User: Which surface does this nanobody cover on its target, a DinB-like domain-containing protein from Sediminicola luteus?

Target: MNFVENEAMDQLQLLQDLEKRTRFALERAKYYASLSEERLTTRPTEGQWNVLECVAHLNQYCGFYHPQLDKQLRNASGGNGTFTSGWLGNYMVKAVSPGADKKKMKTFKKTAPIGQDLDVSVIEVFIQHQNDFLDLLALAHDHNLQPKKIKTMMPLVKLRLGDALRVQAYHNHRHIEQADQVLANLGT

Starting nanobody: QVQLVESGGGSVQAGGSLRLSCAASGNTFIINAMGWFRQGPGKEREGVASIYLFTDSTYYTDSVKGRFTISQDNAKNTIYLQMNSLKPEDTAMYFCAGAVGLLRGGLSASDYNYWGRGTQVTVSS

Predicted complex (target, then binder):
């Protein structure tokens, strides 16, 4: 499938795309916050996540990646307007993108909060995380995104700053689409 | 919601040590970071130390670097502040705090959403 292939990207265009995906997730989260608790907690089928569980899953990744991105972006040198992705970054983006289906929903260190008594505060937290991520994307505009400094859940495996930004935005988008599908399956 | 309960405060002689604990309960998985703040008599509340719970990244105010260590026990939803080489100027009410989002600078009280009631630390000369 993949060989070692680096994709050079216009950095402004990349970050604008990630900002657009993030604003979409933010808009959907605001909509979810307006829904009844019944709609947010109902599962379409046994073993499928409800809306709150999709969002809670995303909050775990935000908690893991956002502090690292903040630290490393503030320490990064100035950029030159391009970003070249790594093979691992491209692999992970593809694996977490909308349409890439995999049923492994475990968190990296803790049991996922699936099946726990979640409430709307999960959505409010996610909204905060998306606003924080928009700030990180804004910070990224003027910085070199090449440094391979972002730890992943796999020991000793790191991502480039730009690839971690991509993974986060695409992963958020994937599970927001999943949450929207849950709501569609419940009807109006 | 999230409840934060501090313990471990008390009185010690200068040069002594204390270990503070803060146990979080309730909806704790939403908390991204926790920290310790203090308020001395007639002073503003100031940040002392903070930690991101997922990465163990820490921040310290300059006056405690090398003397205080923040740490966590994820299984117990608890953070600690080991305070060594205590000085009379460390005398304060110490508060545990929890944050949902990013810490802008690590030690700004405005970044924290949840607060404990505090525990008194008194250091005599």

Reply: It covers a mostly helical face, including the target's Gly63, Phe64, Pro67, Val125, Asp132 and Leu136, and reaches into neighbouring loops. Numbering runs sequentially along each chain, without an antibody scheme. All structures and outcomes here are computed, from predictions assessed at the interface, and none is measured. Each variant is compared with the working design, the best so far.

User: What does Ala99Ser do in the nanobody's CDR3?

Reply: It is predicted to be neutral, so alanine stays. Neither side chain has a lasting contact with the target, leaving the added hydroxyl no evident partner there.

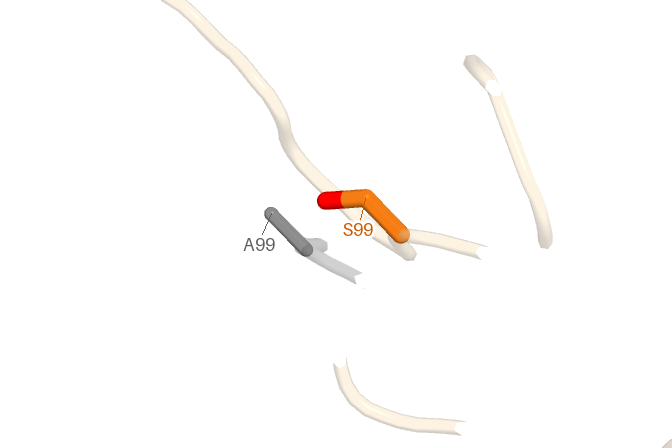
Ala99Ser, with no target residue near enough to draw; close-ups show old side chains in gray, new ones in orange and target residues in blue. The close-ups each come from a single predicted structure, whose polar contacts are dashed; some don't hold up in repeat predictions, and the text doesn't count them.

User: And Tyr52Val, in CDR2?

Reply: That variant ranks lower. Tyrosine lies against the target's Pro67, whereas with valine the nanobody cannot be placed reliably. Aromatic faces pair well with proline rings, and valine may be too short to replace one.

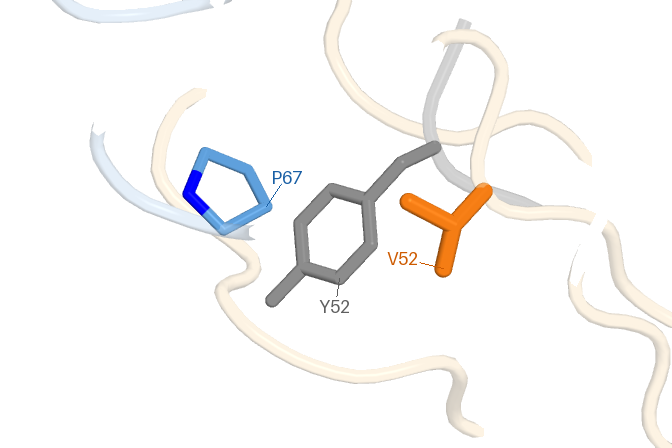
Tyr52Val beside the target's Pro67.

User: What about Tyr52Glu, Leu102Gln and Arg104Asn together?

Reply: Computed binding goes down sharply, and the docking becomes uncertain. Besides the Tyr52 contact, this puts at risk Leu102's packing against the target's His66, Pro67, Asp132 and Leu136, and Arg104's salt bridges to its Asp132 and Asp135. Any of these substitutions could contribute.

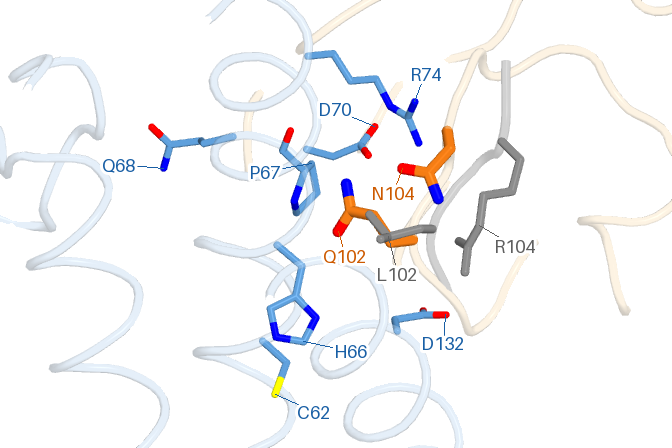
Leu102Gln and Arg104Asn overlaid on the earlier pose, near target residues including His66, Pro67 and Asp132.

User: How do Thr55His, Val100Met and Arg104His fare?

Reply: The combination is inferior by the score and gives no dependable pose. In the working design, Thr55 touches the target's Gln68 and Val100 its Val125. Both replacements are larger, while histidine at 104 is shorter than arginine and mostly uncharged. Their effects cannot be separated.

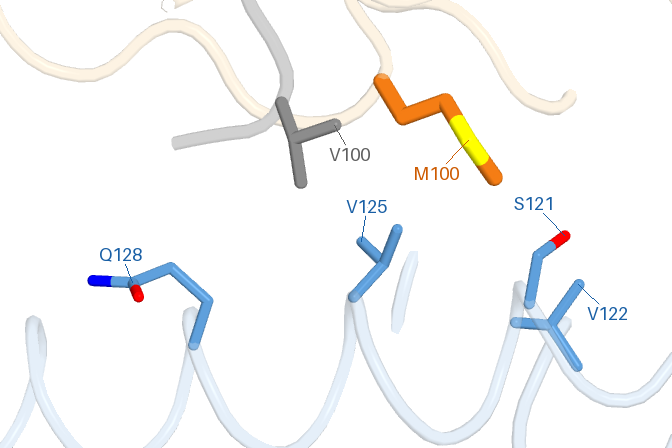
Val100Met near the target's Ser121, Val122, Val125 and Gln128.

User: What happens with Arg104Ile alone?

Reply: It is predicted to be strongly deleterious, leaving the complex poorly defined. Isoleucine cannot form salt bridges with the target's Asp132 and Asp135, which suggests that arginine's charge and reach help anchor CDR3.

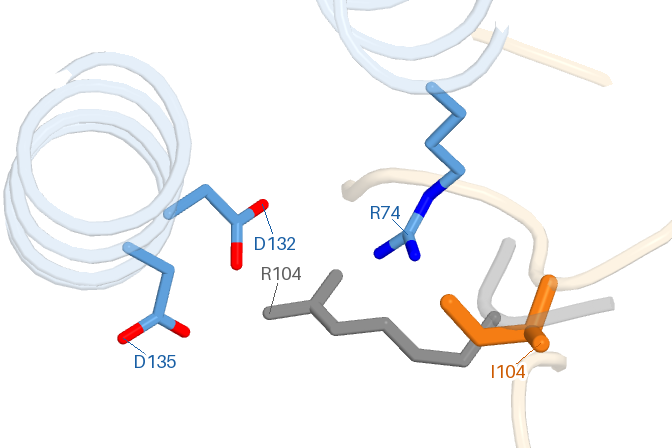
Arg104Ile with the target's Arg74, Asp132 and Asp135.

User: And Ile30Asn with Tyr52Met and Leu102His?

Reply: This variant ranks far lower, with no trustworthy placement. Ile30, in CDR1, normally rests on the target's Val125. Making positions 30 and 102 more polar while removing the ring at 52 may weaken packing in every CDR, though no single cause is isolated.

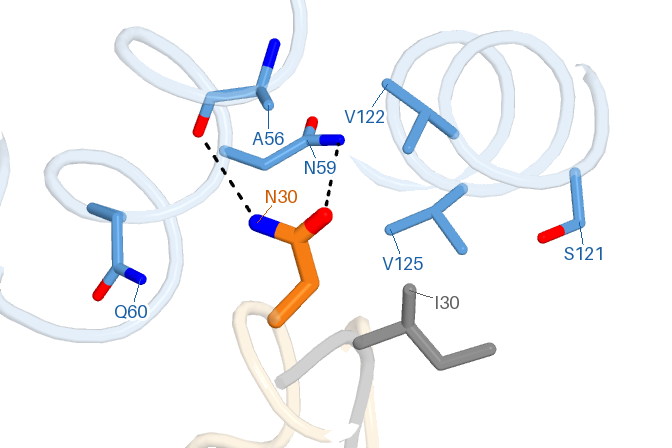
Ile30Asn among target residues including Ser121, Val122 and Val125.

User: What does Leu102Glu do by itself?

Reply: Computed binding falls steeply, and no reliable pose emerges. Leucine sits against the target's His66, Pro67 and Leu136, and its backbone hydrogen-bonds to Asp132. Glutamate would bring a charge into that snug site, beside another acid, which is probably costly.

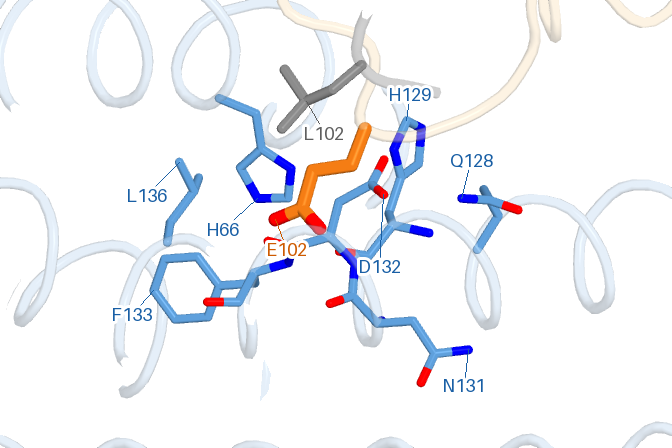
Leu102Glu overlaid on the earlier pose, near target residues including His66, Asp132 and Leu136.

User: What about Phe54Met, in CDR2?

Reply: It ranks higher and enters the working design. Methionine keeps phenylalanine's contacts with the target's Gly63 and Phe64 but gives up its Phe108. The pose shifts, and the nanobody's Asn27 gains a hydrogen bond to the target's Asp119. A flexible hydrophobic chain may let the nanobody settle better than a rigid ring does.

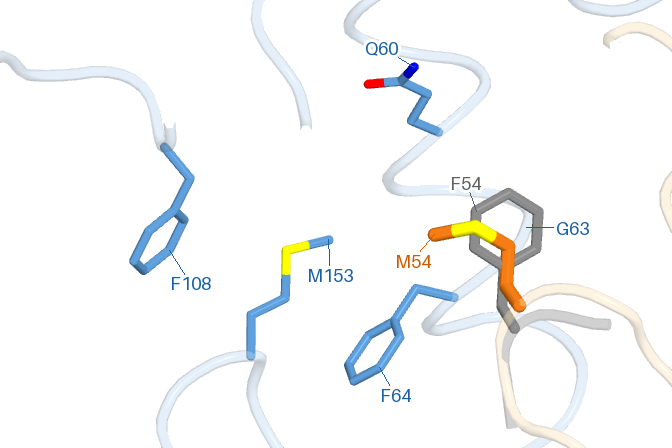
Phe54Met near target residues including Gly63, Phe64 and Phe108.

User: How does Tyr52Trp compare?

Reply: It is inferior by the score. Tryptophan still meets the target's Pro67, but the nanobody moves: its Met54 loses Gly63, its Val100 loses Gln128, and its Phe29 trades Val122 for other target contacts. Together with the valine result, this suggests tyrosine's size suits the site.

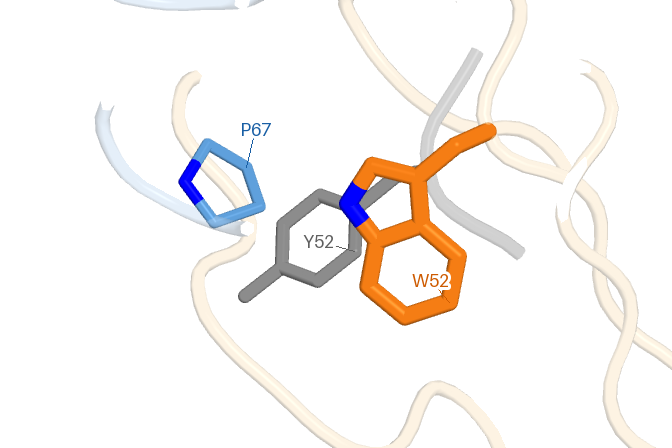
Tyr52Trp beside the target's Pro67.

User: And Leu102Lys?

Reply: The substitution is predicted to be highly deleterious, and the pose becomes uncertain. Leucine's neighbours on the target now include Asp70 as well as Asp132, yet a positive charge fails as the negative one did. The site appears to need hydrophobic packing despite its acidic surroundings.

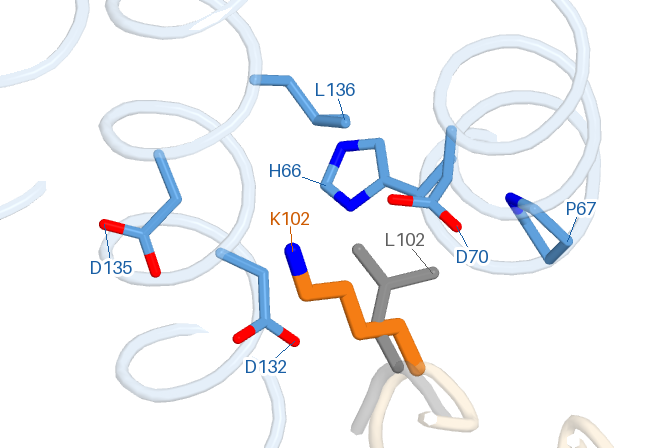
Leu102Lys among target residues including Asp70, Asp132 and Leu136.

User: What does Asn32His do in CDR1?

Reply: Computed binding goes up, so His32 joins Met54 in the working design. Asparagine only grazed the target's Gly63, Pro67 and His129. Histidine packs against Asn59, Gly63 and His129, and hydrogen-bonds to Gln60, His129 and the Asn59 backbone. Its polar ring seems to fill an underused space, although the pose shifts and some contacts elsewhere are exchanged.

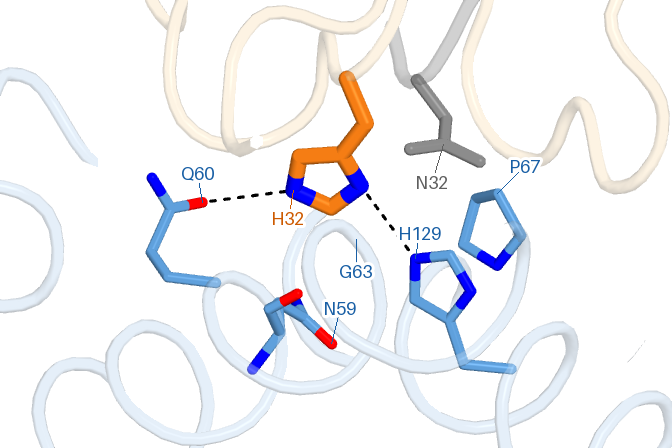
Asn32His with the target's Asn59, Gln60, Gly63, Pro67 and His129.

User: What about Thr28Ile, Gly101Arg and Leu103Gly?

Reply: Together they rank much lower, without a credible docking. Thr28 had no lasting contact, Gly101 lay close to the target's Gln128, His129 and Asp132, and Leu103 packed against its His66, Asp70 and Asp132. Arginine might crowd the interface while the new glycine removes packing, but neither is tested alone.

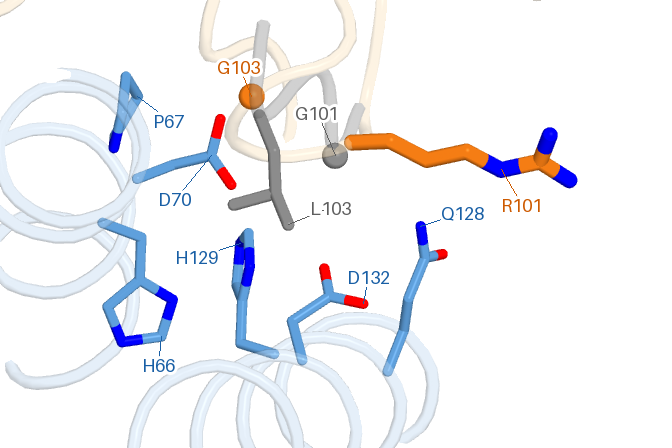
Leu103Gly and Gly101Arg overlaid on the earlier pose, near target residues including His66, Asp70 and His129.

User: How does Ser57Asp fare in CDR2?

Reply: It is predicted to be deleterious. Neither residue holds a contact with the target, and the nanobody's distant Leu103 loses its packing against the target's Asp132. The local contacts do not explain the result.

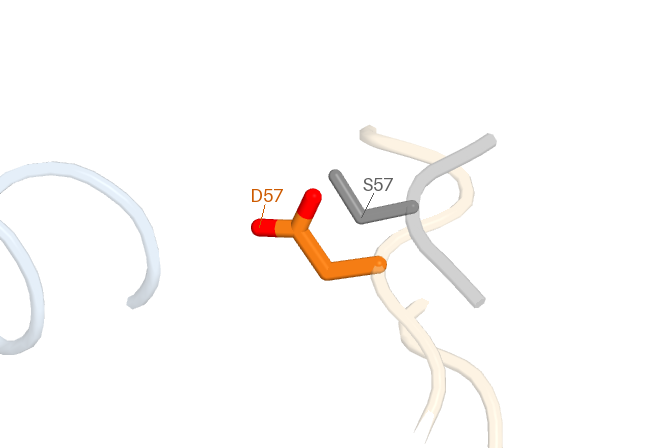
Ser57Asp, with no target residue near enough to draw.

User: And Val100Tyr?

Reply: That variant is far inferior by the score. Tyrosine keeps the target's Val125 and adds Gln128, but the nanobody's Gln1 loses its backbone hydrogen bond to Asp119, Asn27 stops packing there, and Phe29 leaves the target's Thr111. The extra bulk may disturb the neighbouring CDR1.

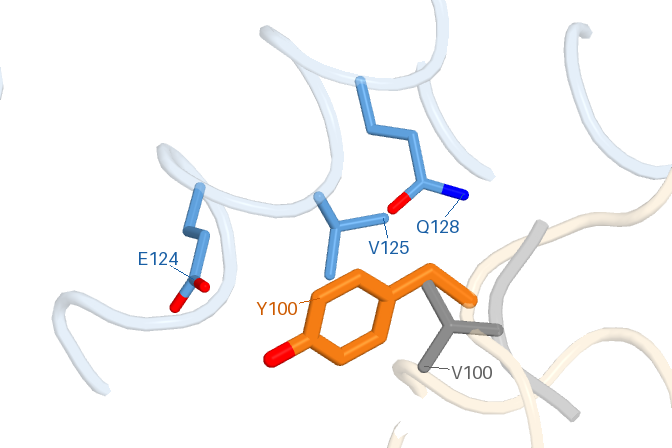
Val100Tyr beside the target's Glu124, Val125 and Gln128.

User: What happens with Asn27His?

Reply: Computed binding drops substantially. Asparagine packed against the target's Leu118 and Asp119 and hydrogen-bonded to Asp119 and Ser121. Histidine touches only Asp117, and the pose shifts. The small amide probably has a hydrogen-bonding geometry that the ring cannot reproduce.

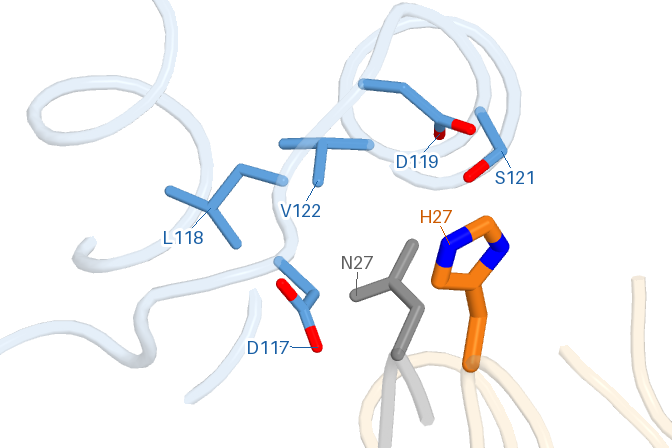
Asn27His near target residues including Asp117, Asp119 and Ser121.

User: What about Thr55Ile, Ser57Asp and Gly106Leu together?

Reply: They are predicted to be strongly beneficial, and all are carried forward. Ile55 keeps threonine's contacts with the target's Phe64 and Gln68 and adds Pro67. Asp57 just brushes the target's Lys71, while position 106 remains without a stable contact. Elsewhere, the nanobody's Phe29, Ile30 and Leu102 gain Val122, Ser121 and His66 respectively, as some contacts with the target's Asp119 and Thr111 go.

Better hydrophobic packing by Ile55 is a plausible explanation, but no variant isolates it. Since Ser57Asp alone ranked lower, it may simply be tolerated here, or may depend on its companions.

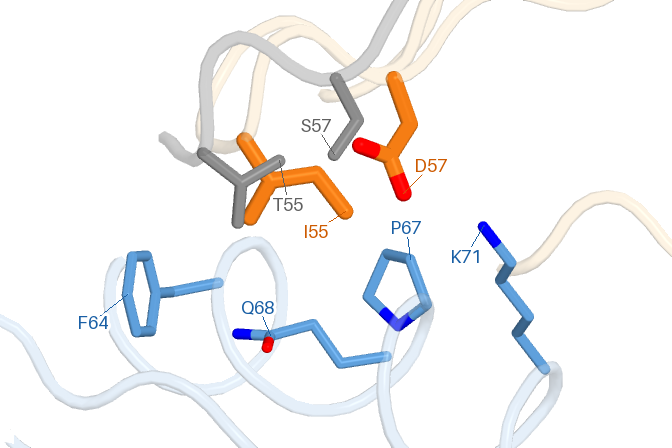
Thr55Ile and Ser57Asp with the target's Phe64, Pro67, Gln68 and Lys71.

User: And Met54Arg, Gly101Pro and Arg104Gly?

Reply: This variant ranks lower and is not kept. Arg54 retains the target's Gly63 and Phe64, and Pro101 packs against its Val125, Gln128 and His129. Gly104 removes a like-charge approach to the target's Arg74, but also the salt bridges to Asp132 and Asp135. The nanobody's Leu103 gains packing while Val100 and Leu102 lose some. The missing salt bridges are a plausible cause, though the other substitutions may contribute.

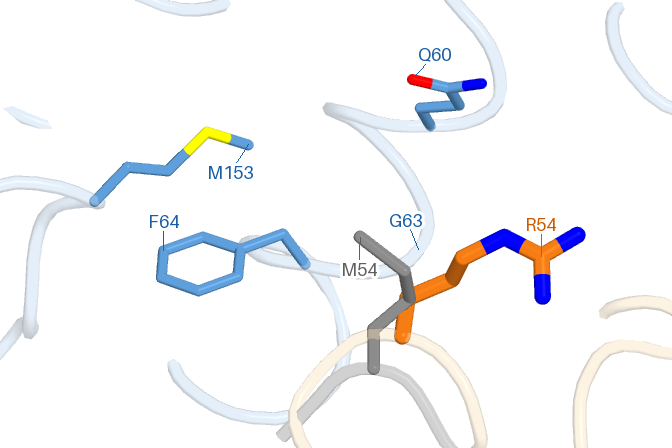
Met54Arg near the target's Gln60, Gly63, Phe64 and Met153.

User: Which design comes out best overall?

Reply: The one carrying Asn32His, Phe54Met, Thr55Ile, Ser57Asp and Gly106Leu. It ranks far higher than the start and has a confidently predicted interface, though whether it really binds is unknown.

Final nanobody: QVQLVESGGGSVQAGGSLRLSCAASGNTFIIHAMGWFRQGPGKEREGVASIYLMIDDTYYTDSVKGRFTISQDNAKNTIYLQMNSLKPEDTAMYFCAGAVGLLRGLLSASDYNYWGRGTQVTVSS

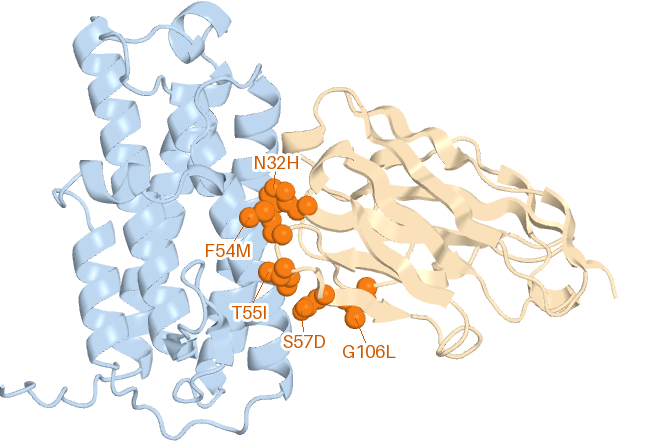
The final complex, with the target in pale blue, the nanobody in pale orange and side chains that differ from the start as orange spheres.

User: So what does this target want from a binder?

Reply: The predictions favor hydrophobic packing along the helices, supported by well-placed polar groups. In CDR3, that means leucine at 102 against the target's His66 and Leu136, arginine at 104 reaching its Asp132 and Asp135, and compact valine at 100 on its Val125.

In CDR2, they favor tyrosine at 52 over the target's Pro67 and flexible methionine at 54 against its Gly63 and Phe64. Isoleucine at 55 fits alongside, though its support comes only from a combined variant. In CDR1, they favor histidine at 32 bonding to the target's His129 and asparagine at 27 bonding to its Asp119, with Phe29 and Ile30 covering the target's Val122 and Val125.

They argue against either charge at 102, losing the arginine at 104, bulky rings at 27 or 100, and shrinking or enlarging the tyrosine at 52.